# Fitting a nanobody to a VOC family protein

How can one binding surface satisfy greasy side chains, aromatic rings and charges of both signs? That is the problem posed by this site on a VOC family protein from Sphingomonadaceae, where valines and aromatics lie near glutamate and arginine. All the structures and binding effects here are computed, and however plausible, none has been measured.

Target: MSSDEPPIGVTPILTVADSAAAAEFYKQAYGAIEVARMPANDGSRRIMHLRLVIGGSTLIVMDEFSDSASYGGGSVAPTDRNRTTVTLHLQVKDAASTWGAALDAGATIVVPMERQFWGELYGRVRDPSGHEWTIAQWMPD

Starting nanobody: EVQLVESGGGLVQAGESLRLSCAASGSSVADNLVGWYRQPPGKQREGVAAIFDDGETPYAESVKGRFAISKANAKNTVYLQMNSLRPEDTAVYYCKVYDNGLTYWGQGTQVTVSS

The two are predicted to dock like this:
């Protein structure tokens, strides 16, 4: 599939310290498929645009460029001291499997994965890049 | 160190109201998932209501329309307004917070509803 035509709709762009490493996490944890990778054209090894598909939705990952006026920096990667204001919700058919894969890939637990009284198997992790994800499965009985 | 202190329990008659408070320290109610749980006499602990950092508030079916969870971030406190109380609501009520991958509980406050 050609990566020349961007998808219609809303696409989150996550700023991270190392987009190549983040992409490997999302591939291992969430089964992400890499569909495009655009390196920075500034002599560095940084990535300006890395496009992934997870469960049919598009996610973009990029490195920080706060030190470069040429790439319009201003977005920064999350740190221990600067939690993001956005949480990404991942609804899946097998939350236990996705959870195990995320922890194996280096995510840390924010809310343990448990069956919750509102009818979901639900948990929350922080990925190694500092972005937070809720992982849920609808568990009708 | 995370601490949760529940208050506001007591003995009331059916149809009356109570408001429970959960004062948190060492954890931010603005940033974390906080919930109210209860343990009726001789039964296992069950969920009642929760409030997410984005303000979403799921309820157990048995309390929908009668109970309301809320929070005051400036006071680091979560509330449970309990209206139209029934004898079946008699229980020890606990608050719980998930913080940094760990679960913390308060000591509980007794609510007794007489007919």
């Amino acid at each position: 599939m050609s990566s020349d035509e961007p998808p219609i709709g809303v696409t989150p762009i996550l700023t991270v310290a190392d987009s190549a490493a983040a992409a490997e996490f999302y591939k291992q944890a969430y089964g992400a498929i890499e569909v495009a990778r655009m390196p920075a054209n500034d002599g560095s090894r940084r990535i300006m645009h890395l496009r992934l598909v997870i469960g049919g939705s598009t996610l973009i990952v990029m490195d920080e460029f706060s030190d470069s006026a040429s790439y319009g920096g201003g977005s920064v990667a999350p740190t221990d001291r600067n939690r993001t204001t956005v949480t990404l919700h991942l609804q899946v058919k097998d939350a236990a499997s996705t959870w195990g894969a995320a922890l194996d890939a280096g995510a840390t637990i924010v809310v343990p994965m448990e069956r919750q009284f509102w009818g979901e198997l639900y948990g929350r992790v922080r990925d190694p890049s500092g972005h937070e994800w809720t992982i849920a499965q609808w568990m009708p009985d | 160190e995370v601490q949760l202190v529940e208050s506001g329990g007591g003995l009331v008659q059916a149809g009356e109201s109570l408001r429970l408070s959960c004062a948190a320290s060492g954890s931010s109610v603005a940033d974390n998932l906080v919930g109210w749980y209860r343990q009726p006499p001789g039964k296992q602990r069950e969920g009642v209501a929760a409030i997410f950092d984005d303000g979403e508030t799921p309820y157990a079916e048995s309390v929908k329309g009668r109970f309301a969870i809320s929070k005051a971030n400036a006071k680091n406190t979560v509330y449970l307004q309990m209206n139209s109380l029934r004898p079946e609501d008699t229980a020890v009520y606990y608050c719980k917070v998930y913080d940094n991958g760990l679960t913390y509980w308060g000591q509980g406050t007794q609510v007794t509803v007489s007919s």

Numbering is sequential along each chain, with no antibody scheme. Mutations are always in the binder, and each design is made from and compared with the working design, the best so far.

## Design 1: D53A, P58Y, Y98D

Q: In CDR2, D53 forms a salt bridge with target R124 and P58 rests on target W118. In CDR3, Y98 covers target V111 and P112 and hydrogen-bonds to target E114 and Q116. In which direction do these mutations push predicted binding?

A: Downward, and no reliable complex emerges. Losing the salt bridge or the tyrosine could matter, but the effects cannot be separated.

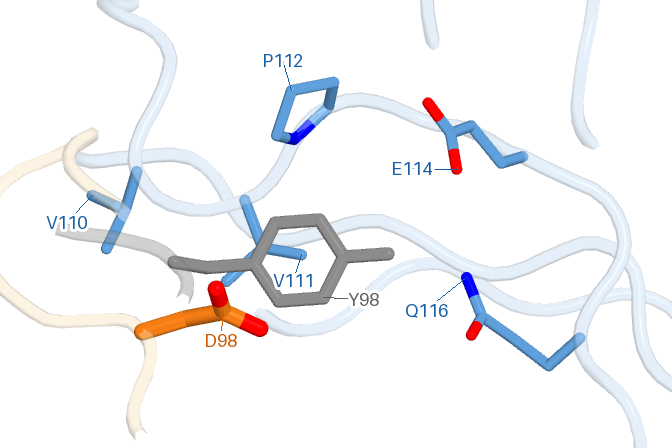
Y98D near target V111, P112, E114 and Q116, with the old side chain gray, the new one orange and target residues blue. Each close-up shows one of several predicted models, with close polar atoms joined by dashes; the text counts only contacts that most of the models share.

## Design 2: F52I, P58T, G101N

Q: F52 in CDR2 lies against target W118 and Y122, P58 meets target W118, and G101 in CDR3 hydrogen-bonds to target V110, backbone to backbone. Do these mutations damage the interface?

A: Yes, predicted binding suffers, and the binder's placement becomes uncertain. Isoleucine may fit the aromatic patch poorly, or asparagine may disturb the backbone pairing.

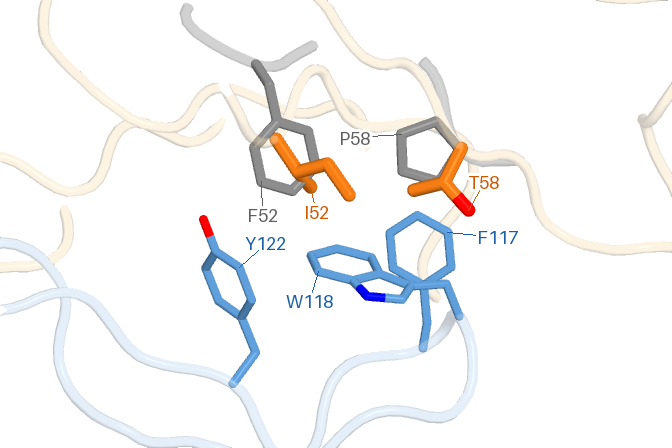
F52I and P58T beside target F117, W118 and Y122.

## Design 3: L33F, Y59F, Y98N

Q: L33 in CDR1 grazes target V111, W118 and Y122, Y59 in CDR2 brushes target F117, and Y98 supplies its ring and hydrogen bonds. Are these mutations likely to reinforce the interaction?

A: No, it is predicted to weaken, with no dependable binding geometry. Y98 has the most contact to lose, though its mutation is not isolated.

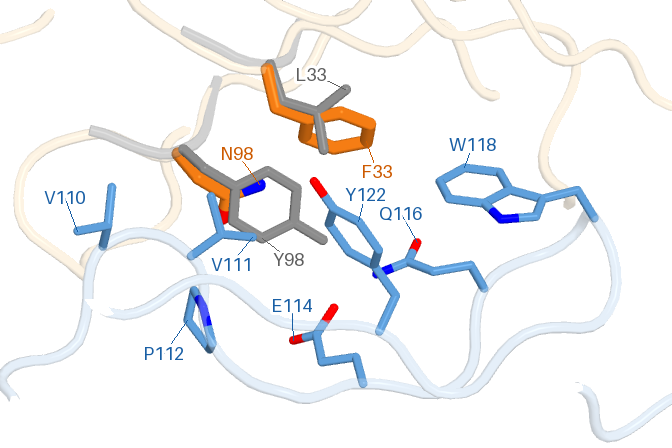
Y98N and L33F among target V111, P112, E114, Q116, W118 and Y122.

## Design 4: P58K

Q: P58 sits against target W118. What is the effect of lysine here?

A: Positive, by prediction. K58 keeps the same partner, so contacts alone do not explain the gain. Its long, positively charged side chain may suit the electron-rich tryptophan ring. P58K enters the working design.

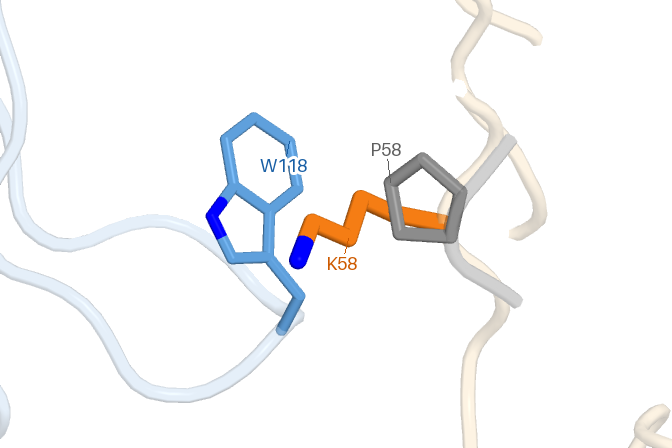
P58K beside target W118.

## Design 5: Y98A

Q: Y98 now covers target V111 and P112 and hydrogen-bonds to target E114. Which way does alanine move computed binding?

A: Down. A98 retains only target V111, and a new salt bridge from binder K96 to target E114 does not compensate. Tyrosine probably earns its place by offering both a broad ring and a hydroxyl.

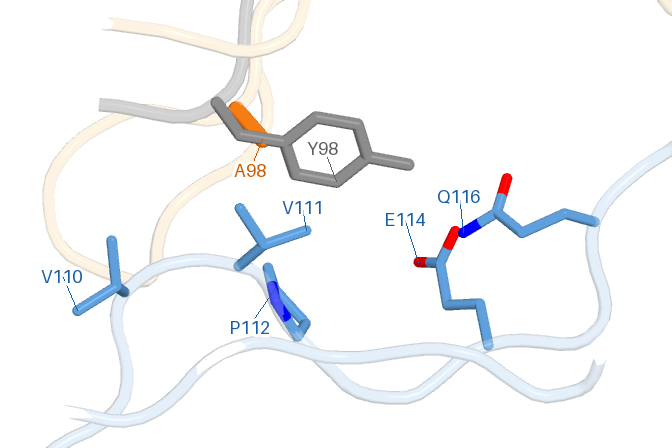
Y98A near target V111, P112, E114 and Q116.

## Design 6: G101S

Q: The backbone of G101 hydrogen-bonds to that of target I109 and V110. Does serine harm the interface?

A: Yes, binding is expected to suffer, and the complex cannot be modelled with confidence. Pairing with this strand may require glycine's small size or unusual backbone freedom.

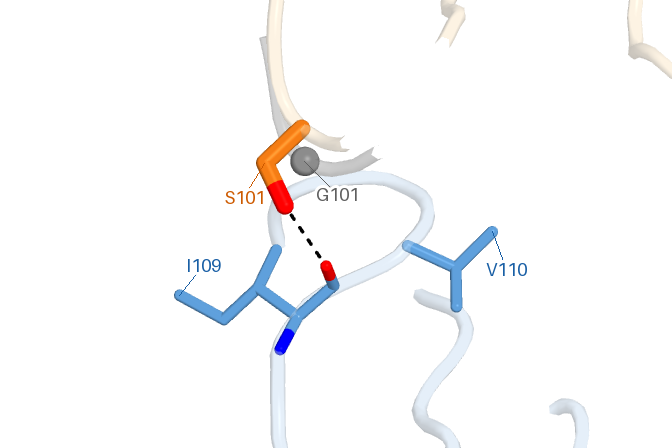
G101S beside target I109 and V110.

## Design 7: D31S, D53L, Y98E

Q: D31 in CDR1 skims target R83, D53 pairs with target R124, and Y98 meets target V111, P112 and E114. Do these mutations strengthen the interaction?

A: No, predicted binding falls sharply, leaving no trustworthy arrangement. Leucine cannot form the salt bridge, and glutamate may repel target E114, so the causes could be several.

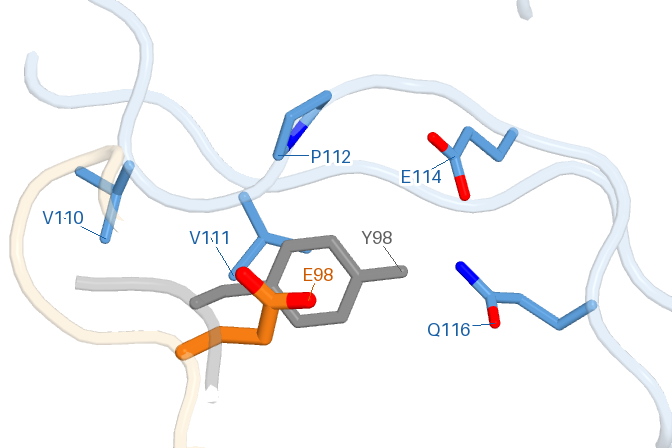
Y98E near target V111, P112, E114 and Q116.

## Design 8: N32D

Q: N32 in CDR1 has no lasting contact with the target. What does aspartate do for binding?

A: Helps, in the prediction. D32 lightly touches target R83, binder L33 settles against target W118 and Y122, and binder K96 bridges to target E114. Attraction to the arginine may help seat the loop. N32D is carried forward.

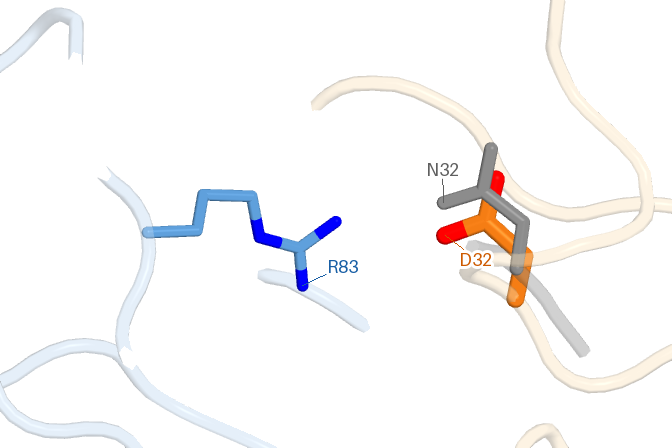
N32D near target R83.

## Design 9: K58F

Q: K58 lies along target W118. In which direction does phenylalanine push predicted binding?

A: Downward. F58 still meets the tryptophan, but binder G101 loses its backbone hydrogen bond to target V110. The ring may shift how the whole binder sits.

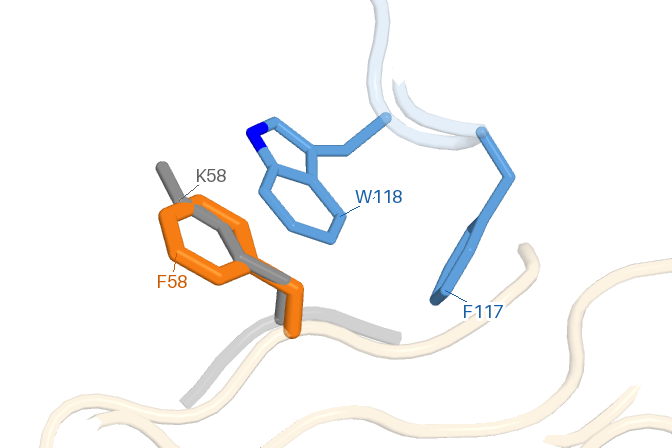
K58F beside target F117 and W118.

## Design 10: D31P, N100D, T103V

Q: D31 only grazes target R83. In CDR3, N100 brushes target I109, and T103 skims target P112 and E114. Do these mutations damage the interface?

A: No, predicted binding benefits. P31 has no steady partner, D100 forms a salt bridge with target R126, and V103 nestles against target P112. Binder D32 gains target V110 and binder Y98 regains its hydrogen bond to target Q116, while binder L33 leaves target Y122. Charge pairing and nonpolar contact may both contribute. All three mutations join the working design.

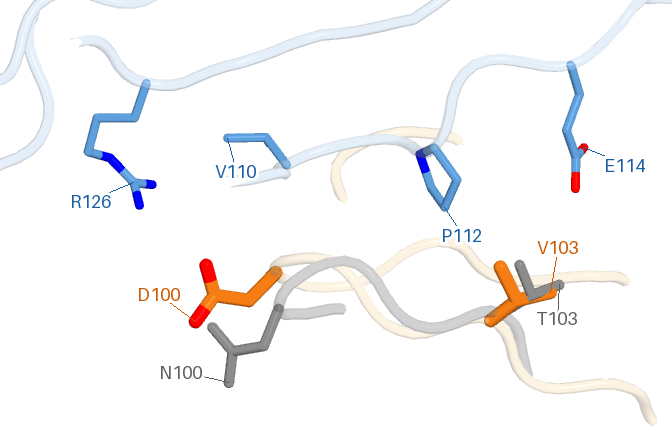
N100D and T103V near target V110, P112, E114 and R126.

## Design 11: K58Y

Q: K58 still rests on target W118. Is tyrosine likely to reinforce the interaction?

A: No, it is predicted to undermine it, although Y58 keeps that contact. With phenylalanine also trailing lysine, charge or flexibility seems more useful here than a ring.

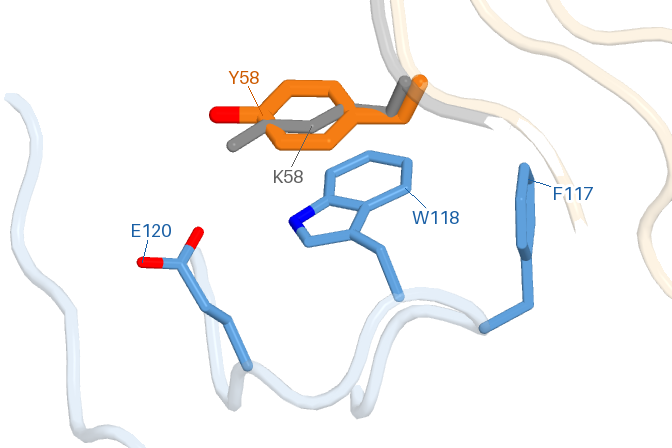
K58Y near target F117, W118 and E120.

## Design 12: K96D

Q: K96 in CDR3 forms a salt bridge with target E114. What is the predicted effect of reversing its charge?

A: Strongly negative. D96 finds no stable partner. Binder Y98 loses its hydrogen bond to target Q116 and binder V103 leaves target P112, although binder L33 gains target V111. Repulsion from the glutamate plausibly unsettles CDR3.

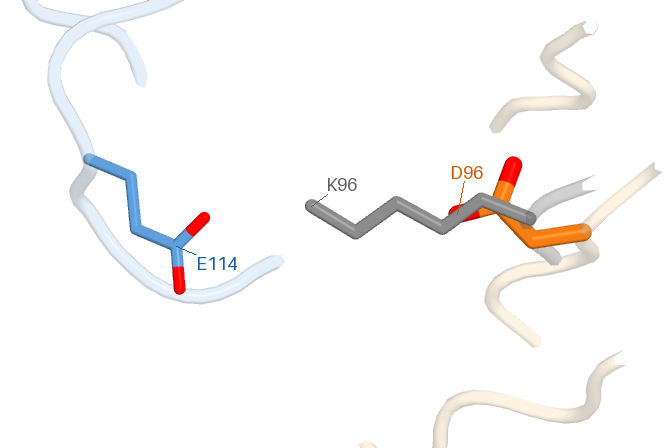
K96D beside target E114.

## Design 13: D99Y

Q: D99 in CDR3 makes no consistent target contact. Which way does tyrosine push computed binding?

A: Nowhere; it stays about level. Y99 also lacks a partner, which probably explains the tolerance, though binder L33 picks up target V111. The working design keeps D99.

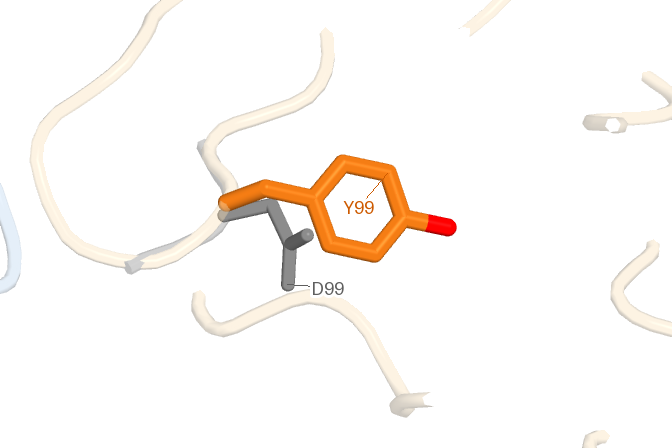
D99Y, with no target residue close enough to draw.

## Design 14: A50W, D100V, V103W

Q: A50 in CDR2 fits against target F117 and W118, D100 pairs with target R126, and V103 touches target P112. Do these mutations harm the interface?

A: Yes, predicted binding suffers badly, and no convincing complex forms. Either tryptophan may overcrowd a spot filled by a smaller residue, and valine cannot keep the salt bridge.

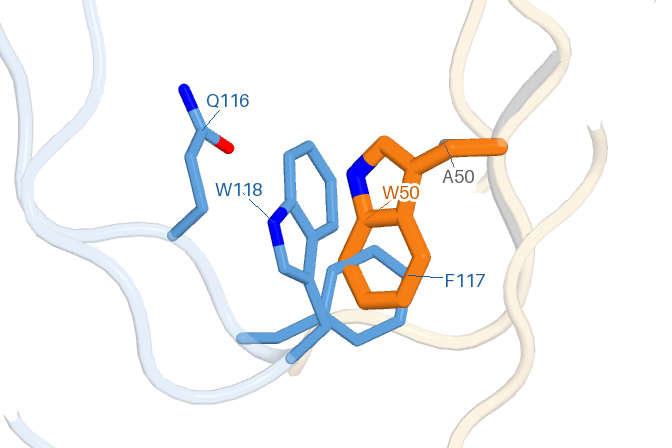
A50W near target Q116, F117 and W118, with the variant laid onto the earlier design's pose.

## Design 15: D54S, D100S, L102D

Q: D54 in CDR2 and L102 in CDR3 have no steady partners, while D100 bridges to target R126. Is the interaction likely to be reinforced?

A: Yes, by prediction. S54 and D102 remain without stable contacts, and S100 gives up the salt bridge, merely brushing target I109 and V110. Elsewhere, binder L33 gains target V111 and binder D53 adds a salt bridge to target R83. Redistributing charge may seat the loops better, but no single mutation can be credited. All three are kept.

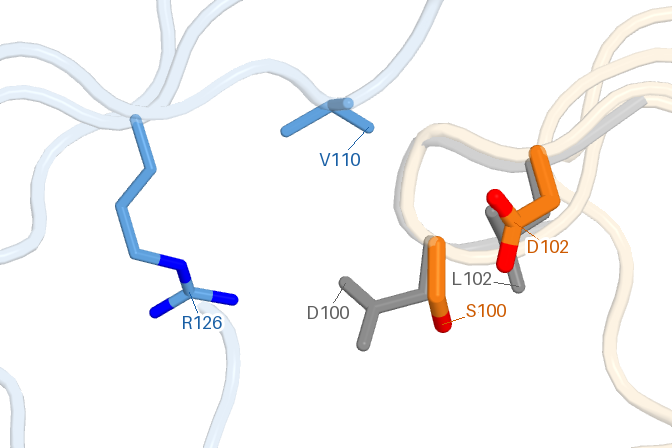
D100S and L102D near target V110 and R126.

## Design 16: D32N, G101V, V103F

Q: D32 now forms a salt bridge with target R83 and leans on target V110. G101 pairs with the backbone of target V110, and V103 rests on target P112. What is the effect of these mutations, in brief?

A: Strongly negative, by prediction. N32 stays against target V110 and hydrogen-bonds to its backbone, but the salt bridge is gone. V101 loses the backbone pairing and only grazes target P112, while F103 just reaches target E114. Lost charge and added bulk probably combine.

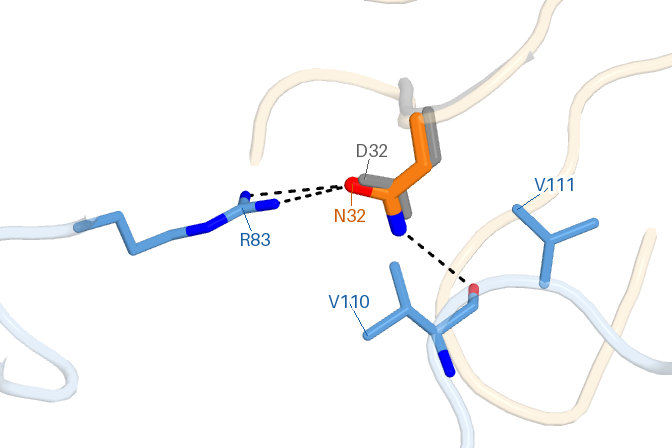
D32N near target R83, V110 and V111.

## The final design

Design 15 is the best overall, carrying D31P, N32D, D54S, P58K, N100S, L102D and T103V. Its predicted binding is far better than the starting nanobody's, and its interface is modelled with moderate confidence.

Final nanobody: EVQLVESGGGLVQAGESLRLSCAASGSSVAPDLVGWYRQPPGKQREGVAAIFDSGETKYAESVKGRFAISKANAKNTVYLQMNSLRPEDTAVYYCKVYDSGDVYWGQGTQVTVSS

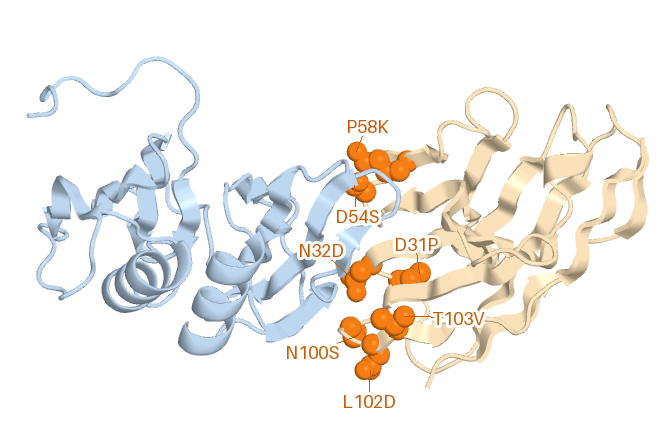
The whole final complex, with the target pale blue, the binder pale orange and side chains that differ from the start as orange spheres.

## What this target wants

The predictions favor glycine at binder position 101 for backbone pairing with target V110, tyrosine at 98 to cover target V111 and P112 and hydrogen-bond to target E114 and Q116, and lysine at 96 opposite target E114. Binder L33 and V103 add nonpolar contact along the same stretch.

The target's aromatic patch of F117, W118 and Y122 is met by binder Y37, A50, F52 and K58, with lysine favored over proline, phenylalanine or tyrosine at 58. Acidic binder residues face the arginines: D32 pairs with target R83, and D53 with target R83 and R124. The salt bridge to target R126 appears dispensable.

The predictions argue against shrinking binder Y98, adding a side chain at 101 or placing an acid at 96. Bulky rings at 50 or 103 and removal of the D53 charge also look risky, though those mutations appear only in combination with others.